User: The target is an Mrr-like domain-containing protein from Bacteroidota: MTFLDLLRNYRNEAISTRDQGDRFERLMQAYLLTEPIYQREIKTVWLWNEFPGRDSIAGQDTGIDLVAQTKTGDYWAVQCKFYGEKSSISKSEVDTFLSTSGRAFEIDGKQHRFNRRLWISTTNKWTSTAEATLSGQDPAVNRIKSVSKIMKI

The starting minibinder is: DRAFEILAKIMKEIVKKGAFELLDLFVKIYLKLQKLGDDEKYRKIYEVLSKYKENPSEKEIEEILEEILKILEQ

Folding the sequences together gives this model.
């Protein structure tokens, strides 16, 4: 069974588009917790709705799906999207993520900022305007195509 | 340390089998175990994880995870 076959099973077994997204977010949460290159750095990973700092960042569409806390106390904002292979990531999706992940947030009265930004997707196709928007951002947006990483299972 | 190595193998088997329902349980257990300060519970959980063998069925994975959860919630 290939990883592409596994993704097709996720698509076929999902009850709705929201259910597909929820399953992919859980998969990526487990991936970040267990993958050796991330496991060495990461203390915990929340779904956005479980993130204690979320109340400081009001809004319905934050563009952040997961938040990781590192063992050194830093925070990573993570967008993860389950796209079709031919789908392209648009500028508007990037803009939402950059806007939200650039804001400070509060946990237990202490202010924090995201120190790293990750974008995990099942496509490697980006519009030219999306590529241009990512250029020069601080912190940079690291892009990970999860298909190839998970296939090493 | 050794427990988390076995858990990482279990996660890969869950994904390989497409056992989506077990991911929620897996993450719950993983995070609770990270926060566990009880050495006796940790030893019991390690003993359960040591039952893990290569190519487990989905049901065998579920049984391991459920047994661990029972210990964590004692």
């Amino acid at each position: 069974m290939t990883f592409l076959d596994l993704l097709r099973n996720y698509r076929n077994e999902a009850i709705s588009t929201r259910d597909q997204g929820d399953r992919f977010e859980r998969l990526m949460q487990a991936y970040l917790l267990t993958e050796p290159i991330y496991q060495r750095e990461i203390k915990t990973v929340w779904l956005w709705n479980e993130f204690p700092g979320r109340d400081s960042i009001a809004g319905q569409d934050t563009g952040i799906d997961l938040v990781a806390q590192t063992k050194t106390g830093d925070y990573w904002a993570v967008q993860c999207k389950f796209y079709g292979e031919k789908s392209s990531i648009s500028k508007s999706e990037v803009d939402t993520f950059l806007s939200t992940s650039g804001r400070a947030f509060e946990i237990d009265g202490k202010q924090h900022r995201f120190n790293r930004r990750l974008w995990i997707s099942t496509t490697n196709k980006w519009t030219s305007t999306a590529e241009a928007t990512l250029s020069g951002q601080d912190p940079a947006v690291n892009r990970i195509k999860s298909v190839s990483k998970i296939m090493k299972i | 340390d050794r427990a988390f190595e076995i858990l990482a193998k279990i996660m890969k088997e869950i994904v390989k089998k497409g056992a989506f329902e077990l991911l929620d349980l897996f993450v719950k257990i993983y995070l609770k175990l990270q926060k566990l300060g009880d050495d006796e519970k940790y030893r019991k959980i390690y003993e359960v994880l040591s039952k893990y063998k290569e190519n487990p069925s989905e049901k065998e994975i579920e049984e391991i995870l459920e047994e661990i959860l029972k210990i964590l919630e004692q």

Expert: All structures and binding effects here are computed, and only experiments could confirm them.

User: I'm tempted to drop F26M+Y30F. Would that mean missing a better binder?

Expert: No, drop it; predicted binding declines sharply. In the starting design, our reference, F26 on binder helix 2 rests against target A30 and T34. Binder Y30 touches target L33 and T34 and hydrogen-bonds to the L33 backbone and Q39. The mutant gives up a ring and a hydroxyl together and has no reliable placement, so neither change can be singled out.

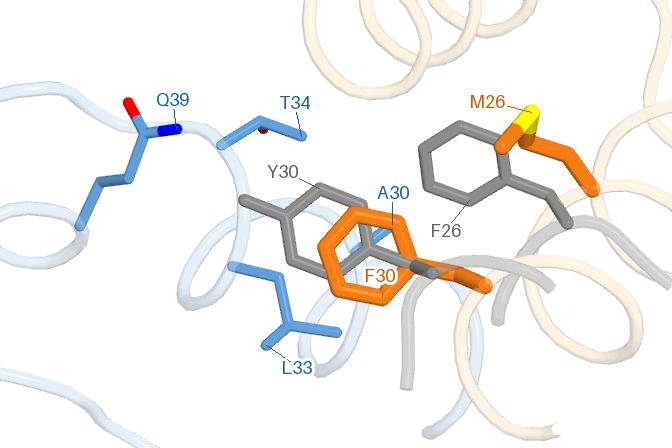
F26M+Y30F near target A30, L33, T34 and Q39, with old side chains gray, new ones orange and target residues blue. Throughout, dashed lines are the polar contacts of just the one model drawn; the text counts only contacts that most of the models share.

User: M11F+F20E would impair recognition of the target. True?

Expert: True, predicted recognition is severely impaired. M11 on binder helix 1 touches target A30, while F20 on helix 2 lies against target Y10 and R23. The mutant does not dock convincingly. Replacing a contacting ring with a charge could be costly, but this pair cannot separate the changes.

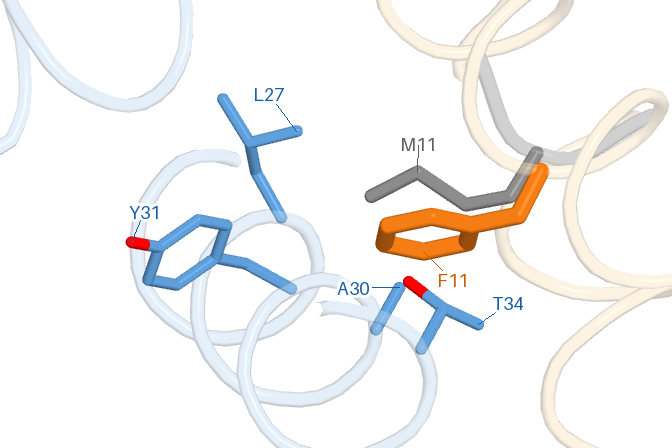
M11F, laid onto the earlier design's pose, beside target L27, A30, Y31 and T34.

User: Should M11W+K12M bind worse than the reference?

Expert: Yes, it is predicted to be far worse. Binder M11 meets target A30, and binder K12 only grazes target I153. Tryptophan may be too bulky here, though with no dependable model of the complex that remains a guess.

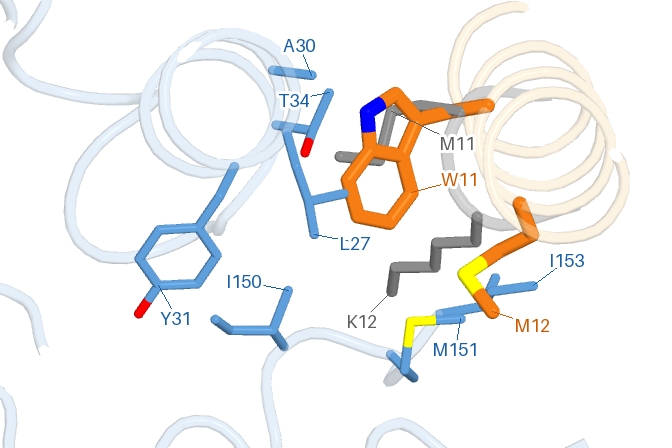
M11W+K12M with target L27, A30, Y31, T34, I150, M151 and I153.

User: Assume M11F alone is introduced. Is binding predicted to drop?

Expert: No, it's predicted to rise. Where methionine reaches only target A30, phenylalanine also meets L27, Y31 and T34, apparently filling a largely nonpolar patch more fully. This points to F20E as the liability in the earlier pair. The M11F mutant becomes the reference.

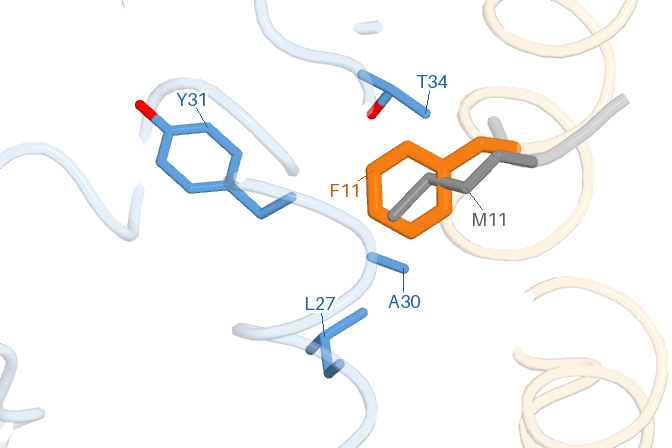
M11F against target L27, A30, Y31 and T34.

User: If we swap in F20A+E21P, does the binder hold onto the target any differently?

Expert: Yes, its predicted hold weakens. Binder position 20 still touches target Y10, and position 21 makes no lasting contact either way, so the contacts don't explain it. Alanine offers less surface and proline can disturb a helix; either might matter.

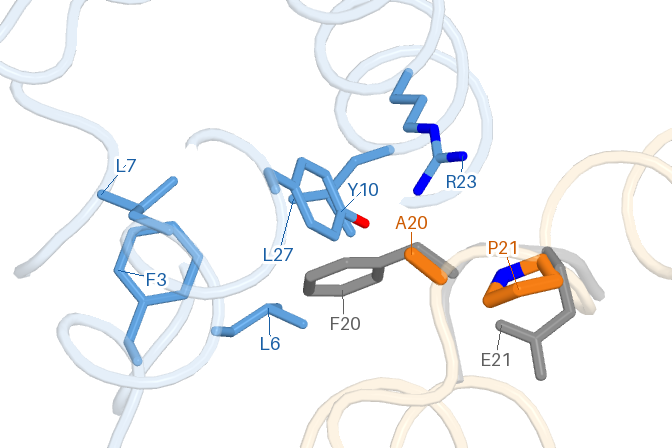
F20A+E21P near target F3, L6, L7, Y10, R23 and L27.

User: Give me a call on F11H+F26G: keep, cut, or indifferent?

Expert: Cut; predicted binding worsens greatly, with no credible docking. Binder F11 covers target L27, A30, Y31 and T34, and binder F26 shares A30 and T34. A more polar ring and a missing side chain probably strip that patch of its nonpolar cover.

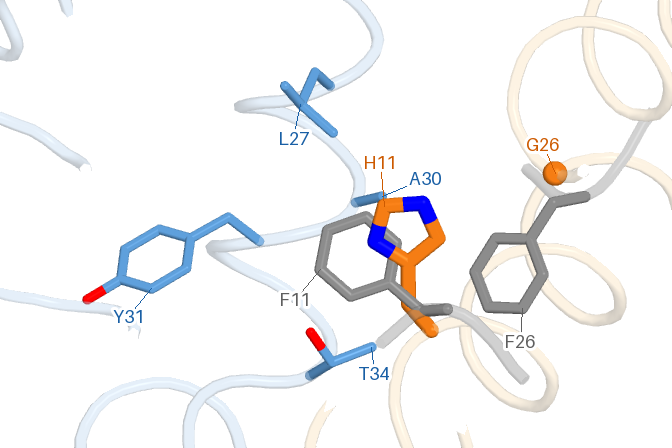
F11H+F26G with target L27, A30, Y31 and T34.

User: Would dropping D24I mean missing a better binder?

Expert: No, drop it; predicted binding falls steeply. D24 on binder helix 2 forms a salt bridge with target R26. Isoleucine cannot pair with that charge, which plausibly contributes to the mutant having no trustworthy placement.

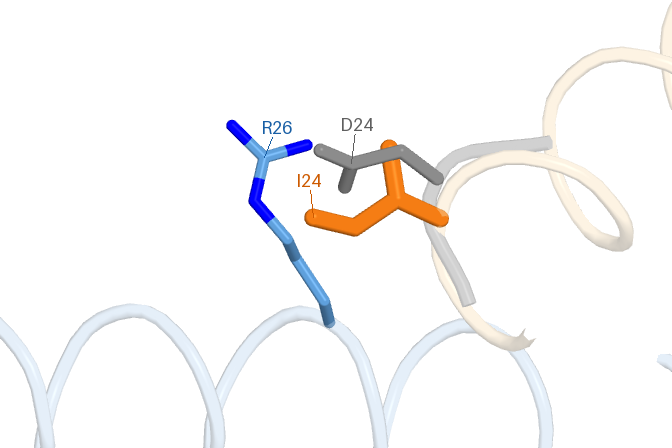
D24I, laid onto the earlier design's pose, beside target R26.

User: F11V+D24V would impair recognition. True?

Expert: True, recognition is predicted to suffer. Binder V11 keeps only target T34 from the phenylalanine's patch, and binder V24 just brushes target R26, without a salt bridge. Neighboring contacts shift too. This mutant still docks, so the bridge looks helpful without being indispensable.

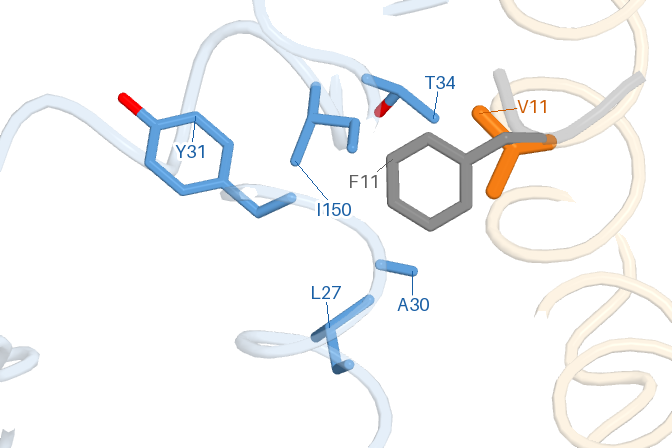
F11V with target L27, A30, Y31, T34 and I150.

User: Should L23V+L31H bind worse than the reference?

Expert: No, it is predicted to bind better. On binder helix 2, V23 keeps leucine's contacts with target R26 and L27. H31 retains target L33, adds T44 and V45, and hydrogen-bonds to the V45 backbone. Histidine may suit this strand because it offers both a flat surface and a polar partner, though neither change is tested alone. Both enter the reference.

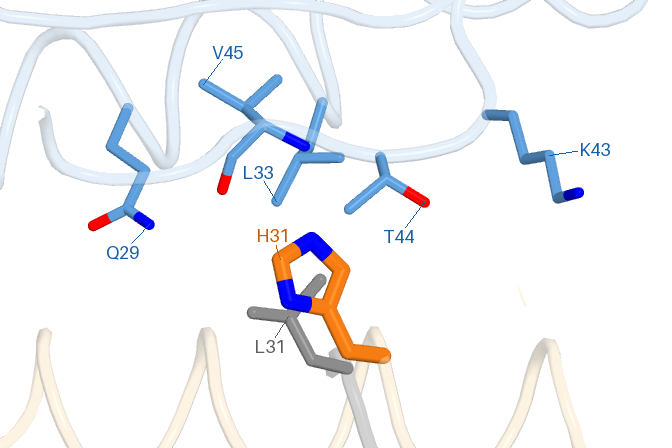
L31H beside target Q29, L33, K43, T44 and V45.

User: Assume G18I is introduced. Is binding predicted to drop?

Expert: Yes, it's predicted to drop. G18, in the loop between the binder's helices, has no regular target contact, whereas isoleucine reaches target L6 and N9. Added contact doesn't explain a loss; perhaps the turn needs glycine's backbone freedom.

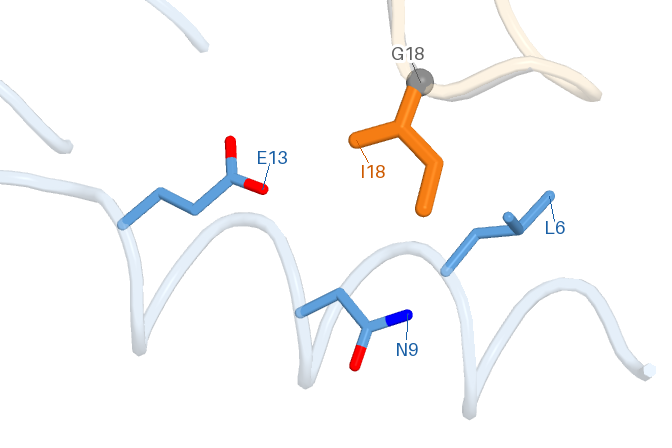
G18I near target L6, N9 and E13.

User: With G18A+V23Q, does the binder hold on any differently?

Expert: Yes, it loses much of its predicted hold and finds no settled position. The loop again loses glycine, while binder V23, which sits against target R26 and L27, turns polar. Either a strained turn or an amide beside leucine could be responsible.

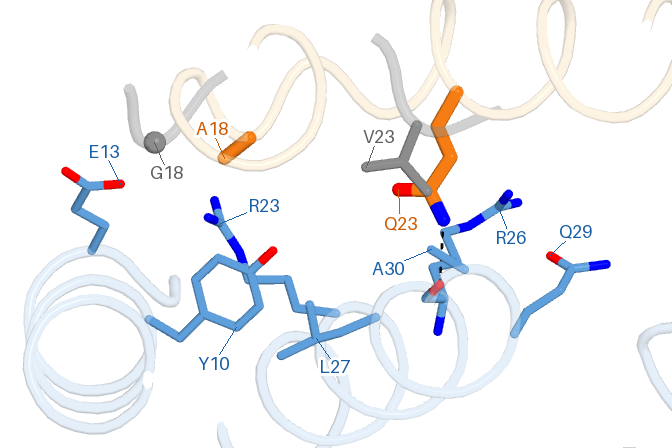
G18A+V23Q with target Y10, E13, R23, R26, L27, Q29 and A30.

User: F20W+Y30F: keep, cut, or indifferent?

Expert: Cut; predicted binding is far worse. Binder W20 adds target L6 and Y10 to the existing L27 contact. Binder F30 touches target L33 and T34 but loses tyrosine's hydrogen bonds to the L33 backbone and Q39. Those bonds or the larger ring's fit may matter, but the contacts don't account for so large a fall.

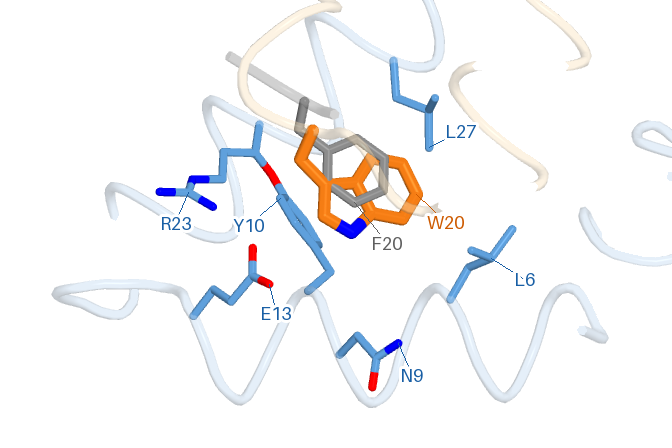
F20W among target L6, N9, Y10, E13, R23 and L27.

User: I'm tempted to drop K12W+Q34D. Would I miss a better binder?

Expert: No, predicted binding declines sharply. Binder W12 trades a faint contact with target I153 for faint ones with Y31, T34 and E35. On binder helix 2, Q34 lies against target K43 and hydrogen-bonds to its backbone, while the shorter D34 hardly reaches it. Binder H31 also loses contact with target T44 and V45, suggesting this end of the interface loosens.

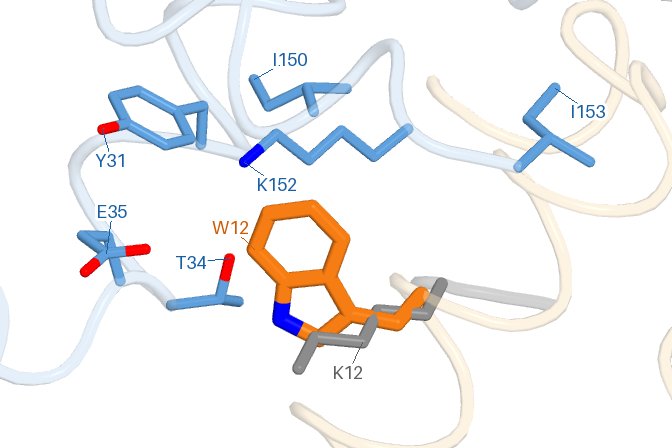
K12W near target Y31, T34, E35, I150, K152 and I153.

User: F4Y+A8S would impair recognition. True?

Expert: True, the prediction is for poorer recognition. On binder helix 1, position 4 only skims target Q39 with either ring. Binder S8 replaces alanine's packing against target T34 with a hydrogen bond to its backbone. That bond may not repay the cost of taking a hydroxyl out of water.

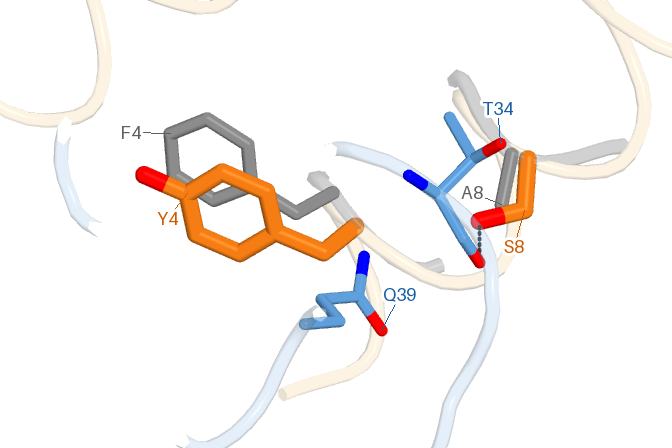
F4Y+A8S with target T34 and Q39.

User: Should K16V+Y30F bind worse than the reference?

Expert: Yes, worse by prediction. K16 on binder helix 1 leans on target I153, whereas valine only brushes target M1 and L6. Binder F30 again lacks tyrosine's hydrogen bonds, and binder F11 loses target M151. Weaker contact with the target's C-terminal end may contribute, but the two changes remain entangled.

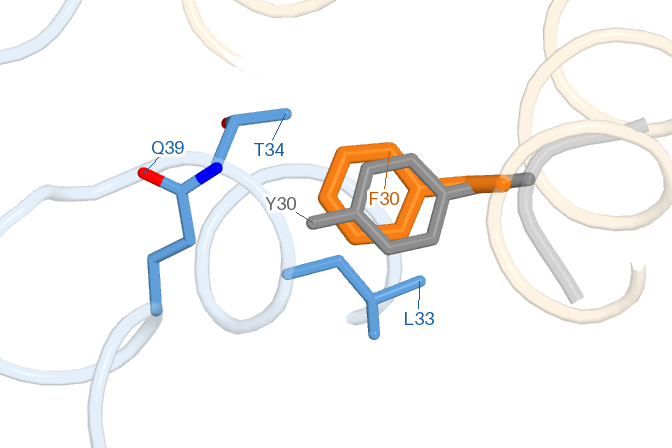
Y30F beside target L33, T34 and Q39.

User: Assume D24E+Y30M is introduced. Is binding predicted to drop?

Expert: No, it's predicted to rise. Binder E24 preserves the salt bridge with target R26. Binder M30 touches target L33 and T34 without tyrosine's hydrogen bonds, so those are evidently dispensable here. Binder Q34 gives up its bond to the target K43 backbone and bonds to target Q39, side chain and backbone, while binder F4 settles against Q39 too. Flexible methionine may permit that rearrangement, although the gain belongs to the pair. Both changes join the reference.

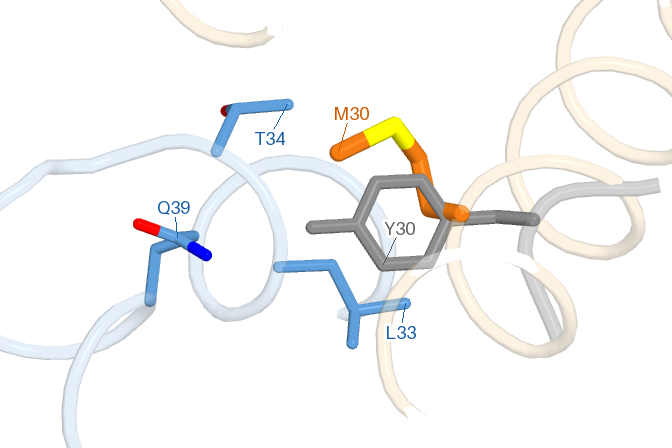
Y30M beside target L33, T34 and Q39.

User: If we swap in F20M+E24L, does the binder hold on any differently?

Expert: Yes, it is predicted to hold less well. Binder F20 now spans target L6, L7, Y10, R23 and L27, and methionine misses L6 and L7. Binder L24 still touches target R26 but cannot form the salt bridge. Both losses probably count, so the reference stands.

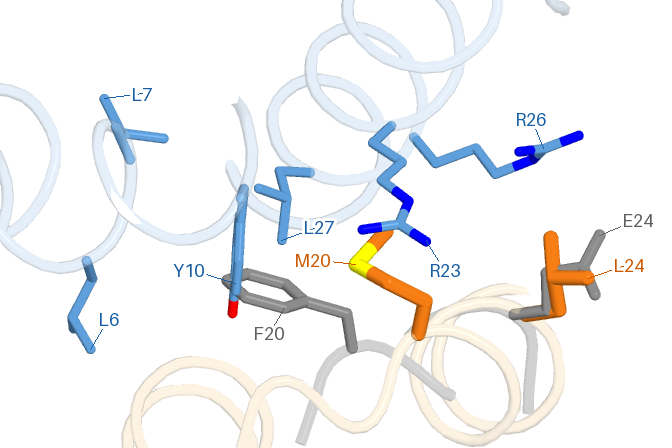
F20M+E24L with target L6, L7, Y10, R23, R26 and L27.

User: Which design comes out best, and what does this target want?

Expert: The best carries M11F+L23V+D24E+Y30M+L31H and is predicted to bind far better than the start, in a confidently modelled complex: DRAFEILAKIFKEIVKKGAFELVELFVKIMHKLQKLGDDEKYRKIYEVLSKYKENPSEKEIEEILEEILKILEQ

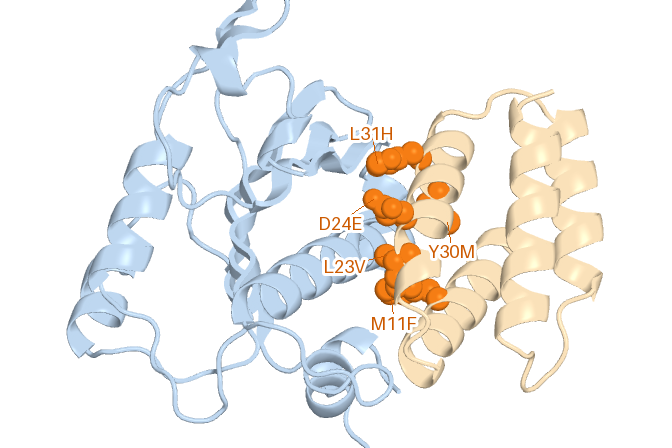
The final complex, with the target pale blue, the binder pale orange and side chains that differ from the start as orange spheres.

The predictions favor nonpolar cover over the target's helices. Phenylalanine at binder position 11 has the clearest support, covering target L27, A30, Y31, T34 and M151. Binder F20 covers the patch around target Y10 and L27, while binder V23, F26, V27 and M30 follow the target helix from R26 to T34. Binder V15 and K16 meet target I153.

They favor polar groups where a partner is waiting: an acid at binder 24 for target R26, histidine at binder 31 for the target V45 backbone, and glutamine at binder 34 for target Q39 and the nearby backbone. Glycine appears best kept in the loop at binder 18.

They disfavor a nonpolar residue at binder 24 or a charge at 20. Mutants that shrink the rings at binder 11, 20 or 26, introduce tryptophan, or carry Y30F also fare worse, though always alongside another change. Extra contacts alone do not ensure better predicted binding.